# Redesigning a nanobody against a rubrerythrin-domain protein

The nanobody covers a patch of helices and loops on its target, a bacterial rubrerythrin diiron-binding domain-containing protein. This surface includes an acidic cluster, some exposed nonpolar side chains, and a mostly basic stretch where a helix gives way to a loop.

Target sequence: MINVAKAPIDKLLGYAMRAEMDSDRIYTEMSNRVKNPLLIQKFRILAFEEQKHKTVLEHLFQSIYPGDTPEVPEKVDPKLLPAVIIRPTSDLVDILRQAMEAEKSAQTLYSGLAKRVEQGKKKILEYLSKVERSHYLMLRSEYAMAQQFEDYGEKDIDKVVT

Starting nanobody: QVQLVESGGGLVQAGGSLTLSCVASGRTRHILVMGWFRQAPGKEREFVAAILGTGGNTNYADSVKGRFTISRDDAKNTVYLQMNSLKPEETAVYYCAAGIGLRLATSPEEYDYWGQGTQVTVSS

Predicted starting complex, target first:
Amino acid sequence: MINVAKAPIDKLLGYAMRAEMDSDRIYTEMSNRVKNPLLIQKFRILAFEEQKHKTVLEHLFQSIYPGDTPEVPEKVDPKLLPAVIIRPTSDLVDILRQAMEAEKSAQTLYSGLAKRVEQGKKKILEYLSKVERSHYLMLRSEYAMAQQFEDYGEKDIDKVVT
Amino acid sequence: QVQLVESGGGLVQAGGSLTLSCVASGRTRHILVMGWFRQAPGKEREFVAAILGTGGNTNYADSVKGRFTISRDDAKNTVYLQMNSLKPEETAVYYCAAGIGLRLATSPEEYDYWGQGTQVTVSS
């Protein structure tokens, strides 16, 4: 098992960059699969924020390892971060569940990394951890709606009549 | 897979100066802090100085502030300890240490790699 307290920081940053890229991909894919206009917008905003997080991580890496290039792995290490798997048959509930798990694991990774650095770098990682927490909570709300309402991804929920 | 090799130890008169060097080799990419500790006979290993791999931030034990200077040469993977105004009680084996966290740690437990040490003897 990868120990966030003891693993090399450059390796952990590489996994974090992979996770942000994977989240960008899943949110982009979801924005193309759902028809609910409000949910499309939410996924597009999330995808854009994950792109910004990757950029923040790249700048953070450069500040720690000037002149070096991060080694971004092709897959997350499942002992550290969940792999996100989207199949043509995957439904909205399953994808939201996977996204929630990824956001929670990223929150934990950023909190653990923050304990290994000082000053401004610590603040950046704590901020990223807080943003991932907010994404988790928003996804949890969408997950609950998707579980309660058939066709949630397809229809404007405001038109549902009791 | 990191090796640390100290050099520059020896005999010096009280009030004298000495420069220690530590060369890191192997998988040094992960090293973010390097430092010096010392151990006199019958005593615990104690912190002397540390320097971060980025930004050049340093930390010194109170007993050496103003007399010792830690510095680094990234091209050579080398850290230096300039020791001025040496006192007889600073006679010890001096150890180079390296860590993979970005922290100016003073506890030996936070350092992941250690050299074999170099003897410094300060005579009155």

Numbering runs sequentially along each chain and follows no antibody scheme. All structures and binding effects here come from computation, not measurement. Each step changes the parent sequence, the best nanobody so far, and is compared with it.

## Step 1: R29->L, I100->T, R103->L, L104->I

In CDR1, R29 forms salt bridges with target D10, D68 and E71. In CDR3, the I100 backbone hydrogen-bonds to target R116, R103 rests against target R116 and E118, and L104 grazes the latter.

Predicted binding is weaker, and no reliable complex emerges. Losing the R29 salt bridges is a plausible cause, though the other changes may contribute.

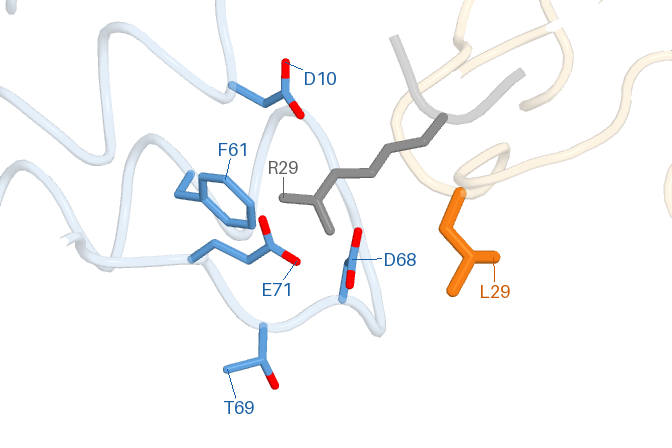
R29->L near target D10, D68 and E71, with the old side chain gray, the new one orange and target residues blue. In every panel, a dashed line is a polar contact in that particular model; only those that persist from model to model count as bonds in the text.

## Step 2: R29->E

This reverses the charge of the arginine paired with target D10, D68 and E71.

The change is expected to hurt. The nanobody's placement becomes uncertain, probably because the acidic cluster repels glutamate.

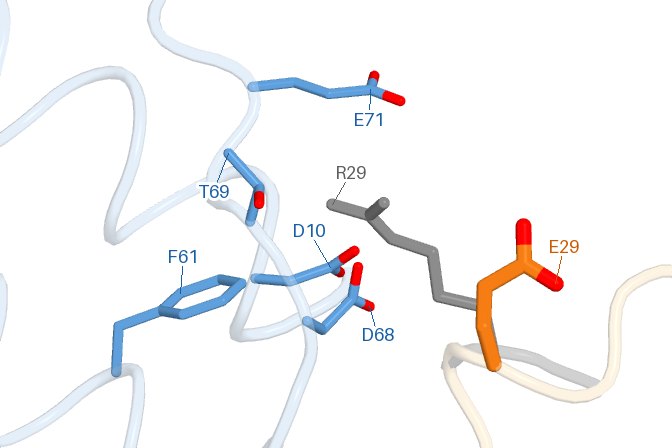
R29->E laid onto the parent's pose, near target D10, D68 and E71.

## Step 3: T54->F

In CDR2, a small threonine lying against target P66 becomes aromatic.

The predicted effect is negative. No dependable pose results, so contacts cannot explain why the ring fares poorly in this sequence.

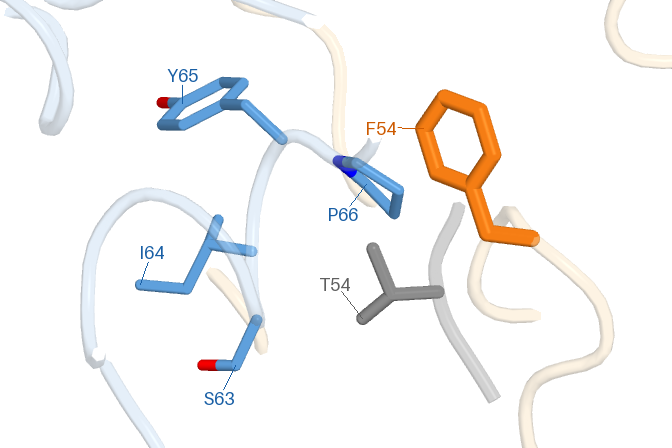
T54->F beside target I64, Y65 and P66.

## Step 4: R29->Y, G101->Y, L102->D, L104->I

R29 pairs with the target's acidic cluster, G101 skims target I9 and R116, and L104 skims target E118. L102 nestles against target I64, V117 and K121, bonding backbone to backbone with target R116.

Together these changes are predicted to be harmful. The binding mode is unresolved. Removing the charge at 29 and placing a carboxylate among nonpolar groups at 102 are both plausible costs.

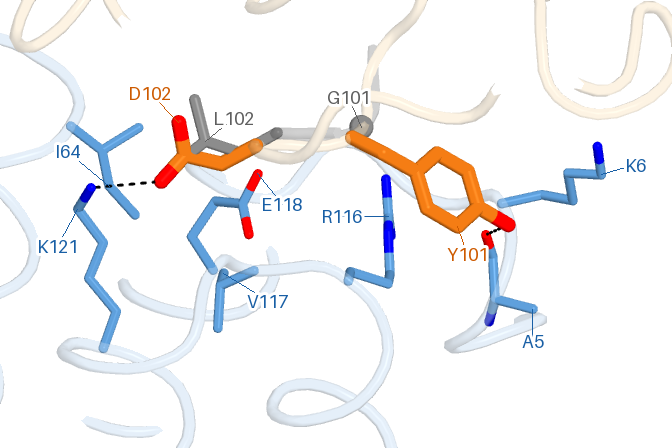
L102->D and G101->Y near target I64, R116, V117 and K121.

## Step 5: G101->D

G101, lacking a side chain, only brushes target I9 and R116.

Predicted binding is much stronger, and this becomes the parent sequence. D101 lies against target R116 and forms a salt bridge with it. Nanobody R103 gains a hydrogen bond to the target K115 backbone, while nanobody I100 loses its bond to target R116. The new charge pair probably anchors CDR3.

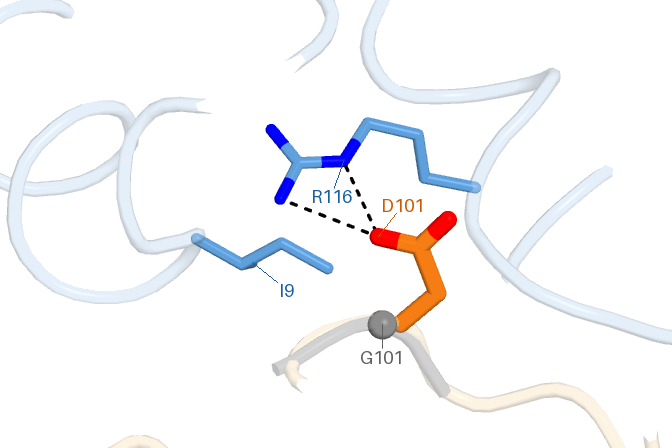
G101->D with target I9 and R116.

## Step 6: D101->E

The acid paired with target R116 grows by one methylene.

This is expected to hurt badly. E101 keeps the salt bridge, but nanobody L102 loses a backbone hydrogen bond with target E118, and nanobody R103 comes away from target R116. The longer side chain seems to preserve its pairing by displacing the neighboring loop residues.

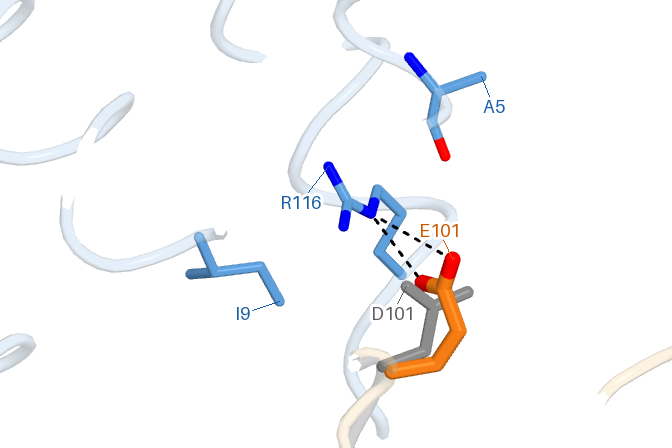
D101->E with target A5, I9 and R116.

## Step 7: I100->T, R103->V

I100 lightly touches target K6 through I9 and R116. R103 bonds to the target K115 backbone and stretches along target R116, V117 and E118.

Predicted binding weakens. T100 remains peripheral, and V103 retains only target V117. Valine's short reach and lack of a side-chain donor may be responsible, although neither change is tested alone.

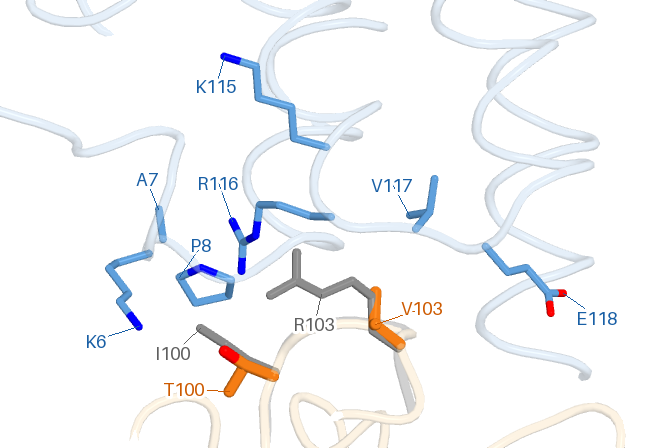
R103->V and I100->T near target P8, K115, R116 and V117.

## Step 8: G53->L, T54->F, I100->L, L102->Q

G53 has no lasting contact, while T54 and I100 sit loosely near target P66 and P8, respectively. L102 meets target V117 and K121 and shares backbone hydrogen bonds with target R116 and E118.

The predicted effect is positive, and all four changes carry forward. Q102 keeps those contacts and adds a hydrogen bond to the target E118 backbone. F54 rests on target P66, L100 stays peripheral, and L53 remains unengaged. Nanobody R29 and H30 gain packing against target E71 and D10, respectively.

Glutamine may suit a site offering both packing and exposed backbone, but credit cannot be assigned. T54->F, unfavorable alone in step 3, is at least tolerated in this setting.

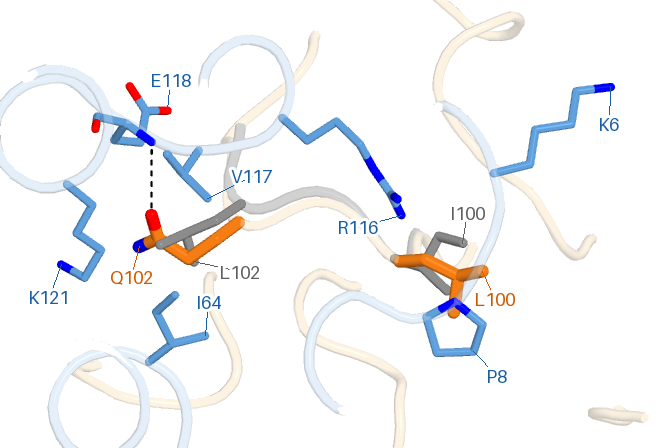
L102->Q and I100->L near target P8, R116, V117, E118 and K121.

## Step 9: H30->V, Q102->V

H30 contacts target P8 and hydrogen-bonds to target D10. Q102 lies against target V117, E118 and K121, bonding to the backbone there.

Binding is predicted to be far weaker. V30 keeps only target P8. V102 retains the backbone pairing and reaches target I64, but lacks glutamine's extra bond. Nanobody R29 and R103 also lose packing. Nonpolar contact apparently cannot replace the hydrogen bonding at one or both positions.

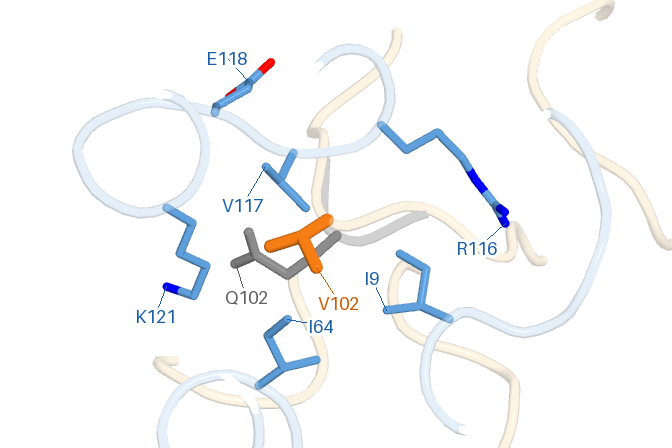
Q102->V among target I64, V117, E118 and K121.

## Step 10: R29->Y, L32->E, F54->L, L104->Q

R29 pairs with target D10 and E71, L32 covers target I64 and Y65, and F54 meets target P66. The L104 backbone bonds to target E118.

The predicted effect is strongly negative, with no trustworthy placement of the nanobody. Removing a positive charge from the acidic cluster and adding a negative one beside nonpolar residues could each be costly.

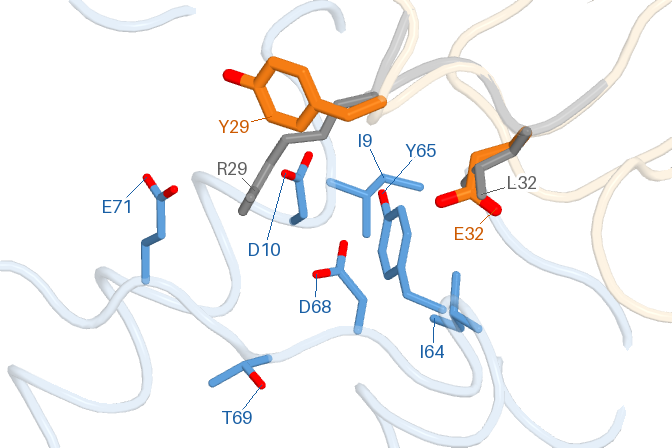
R29->Y and L32->E laid onto the parent's pose, near target D10, I64, Y65 and E71.

## Step 11: E110->D, D112->S

Neither of these CDR3 acids touches the target consistently.

The pair of changes is expected to help and joins the parent sequence. D110 and S112 also stay clear of the target, so contacts do not explain the gain. Altered loop shape or reduced negative charge might contribute.

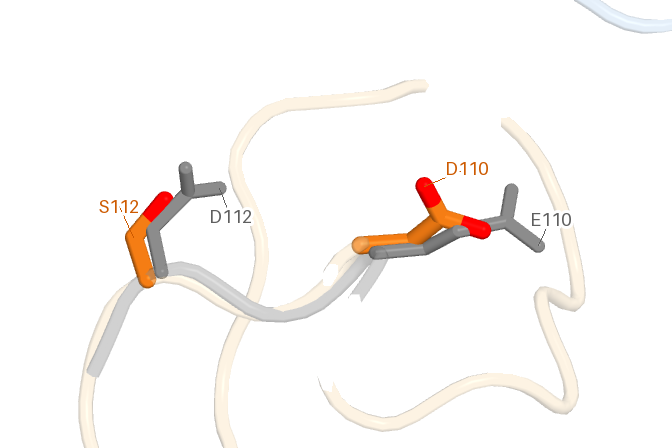
D112->S and E110->D, with no target residue close enough to draw.

## Step 12: L32->N, L100->Y, R103->K, L104->T

L32 covers target I64 and Y65, and L100 now rests on target P8. R103 engages target K115 through V117, while the L104 backbone bonds to target E118.

This combination is predicted to be very harmful. N32 hydrogen-bonds to target Y65 but leaves I64, K103 loses target V117, and T104 disengages. Y100 keeps target P8, and nanobody N57 gains a bond to target E118. The new polar contacts apparently fail to offset the lost packing.

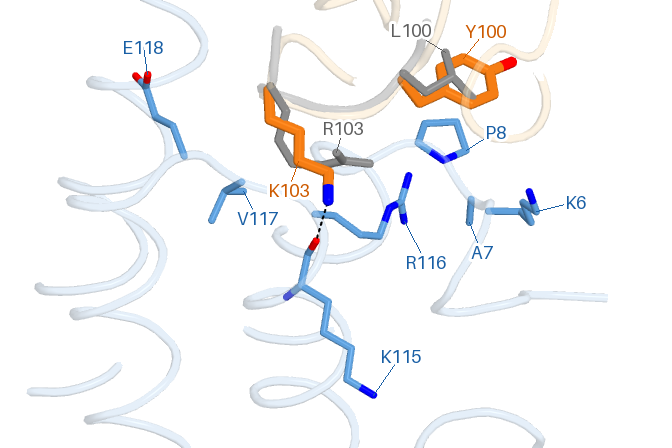
R103->K and L100->Y near target P8, K115, R116 and V117.

## Step 13: L104->F

L104 hydrogen-bonds to target E118 through its backbone.

Predicted binding is weaker. F104 only grazes that glutamate, without the bond. A bulky ring may fit poorly in this part of the loop.

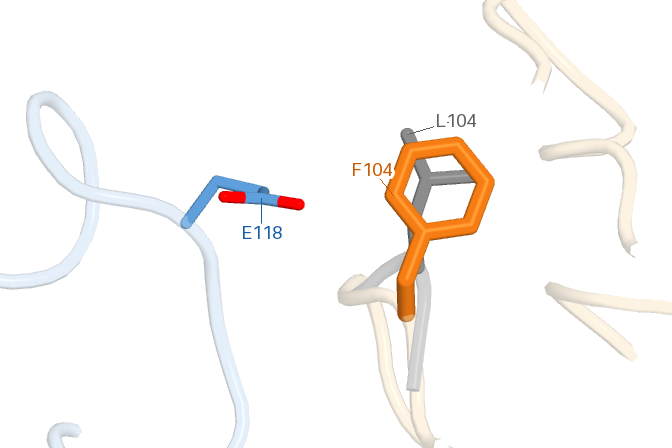
L104->F beside target E118.

## Step 14: L32->S

The leucine covering target I64 and Y65 becomes small and polar.

The change is expected to hurt considerably. S32 hardly reaches either residue, which suggests that nonpolar bulk matters here and may partly explain steps 10 and 12.

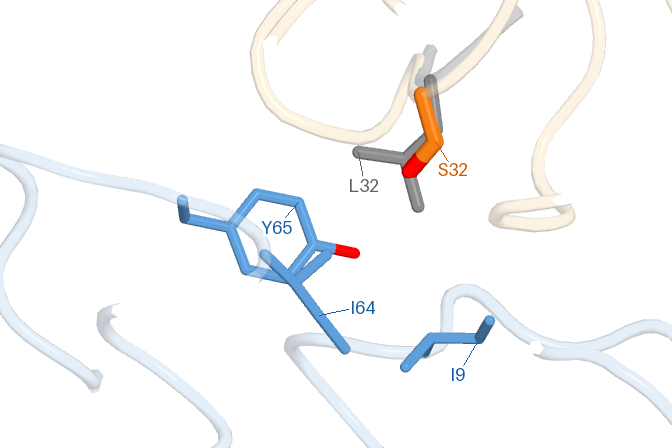
L32->S with target I9, I64 and Y65.

## Step 15: L104->P

Proline replaces the leucine whose backbone bonds to target E118.

This is predicted to be harmless but brings no clear gain, so the parent sequence stays. Proline lacks an amide hydrogen, and the bond disappears. Nanobody L52 and N57 now engage target E118, and the nanobody E109 backbone bonds to target K6, possibly compensating.

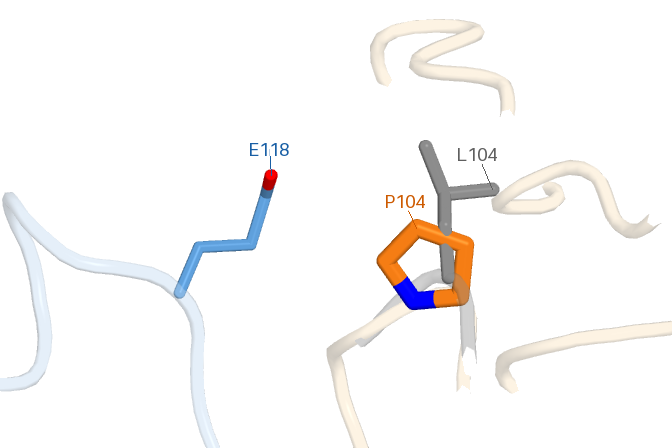
L104->P beside target E118.

## Step 16: F54->V, L100->F, D101->E, L104->H

F54 and L100 rest on target P66 and P8, respectively. D101 pairs with target R116, and L104 bonds to target E118.

The predicted effect is negative. V54, F100 and E101 keep their partners, H104 disengages, and the nanobody E109 backbone bonds to target K6. Steps 6 and 13 point to the longer acid and the ring at 104 as possible causes.

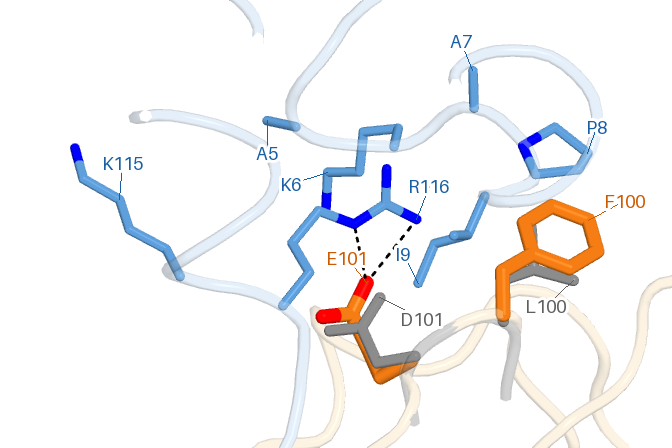
L100->F and D101->E near target P8, I9 and R116.

## The resulting design

Best sequence, from step 11: QVQLVESGGGLVQAGGSLTLSCVASGRTRHILVMGWFRQAPGKEREFVAAILLFGGNTNYADSVKGRFTISRDDAKNTVYLQMNSLKPEETAVYYCAAGLDQRLATSPEDYSYWGQGTQVTVSS

It carries G53->L, T54->F, I100->L, G101->D, L102->Q, E110->D and D112->S. Its predicted binding is much stronger than the starting nanobody's, and its interface is modelled with confidence.

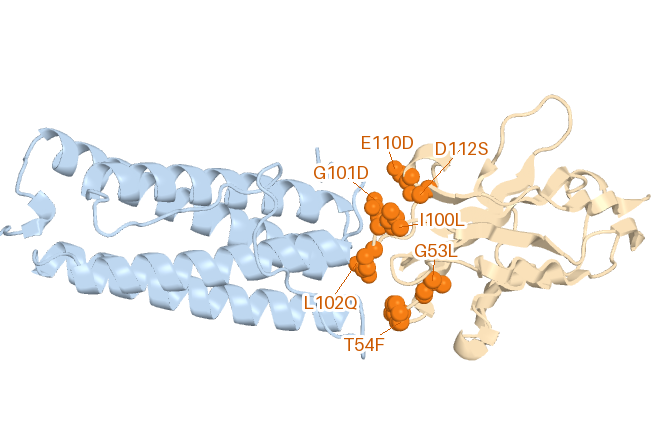
The final complex, with the target pale blue, the nanobody pale orange and side chains that differ from the start as orange spheres.

## What this target wants

The predictions favor complementary charges: nanobody R29 against target D10, D68 and E71, and nanobody D101 against target R116. Length matters at 101, where aspartate outperforms glutamate despite the same salt bridge. They also favor leucine at 32 to cover target I64 and Y65.

Support for other positions comes from combined changes. Nanobody H30, Q102 and R103 each combine packing with hydrogen bonding, to target D10 and the target E118 and K115 backbones, respectively. Nonpolar F54 and L100 cover target P66 and P8, though neither shows a benefit in isolation.

The predictions argue against an acid at 29, small or polar residues at 32, and aromatic rings at 104, where leucine or proline serves. More tentatively, they disfavor valine in place of the hydrogen-bonding side chains at 30, 102 and 103.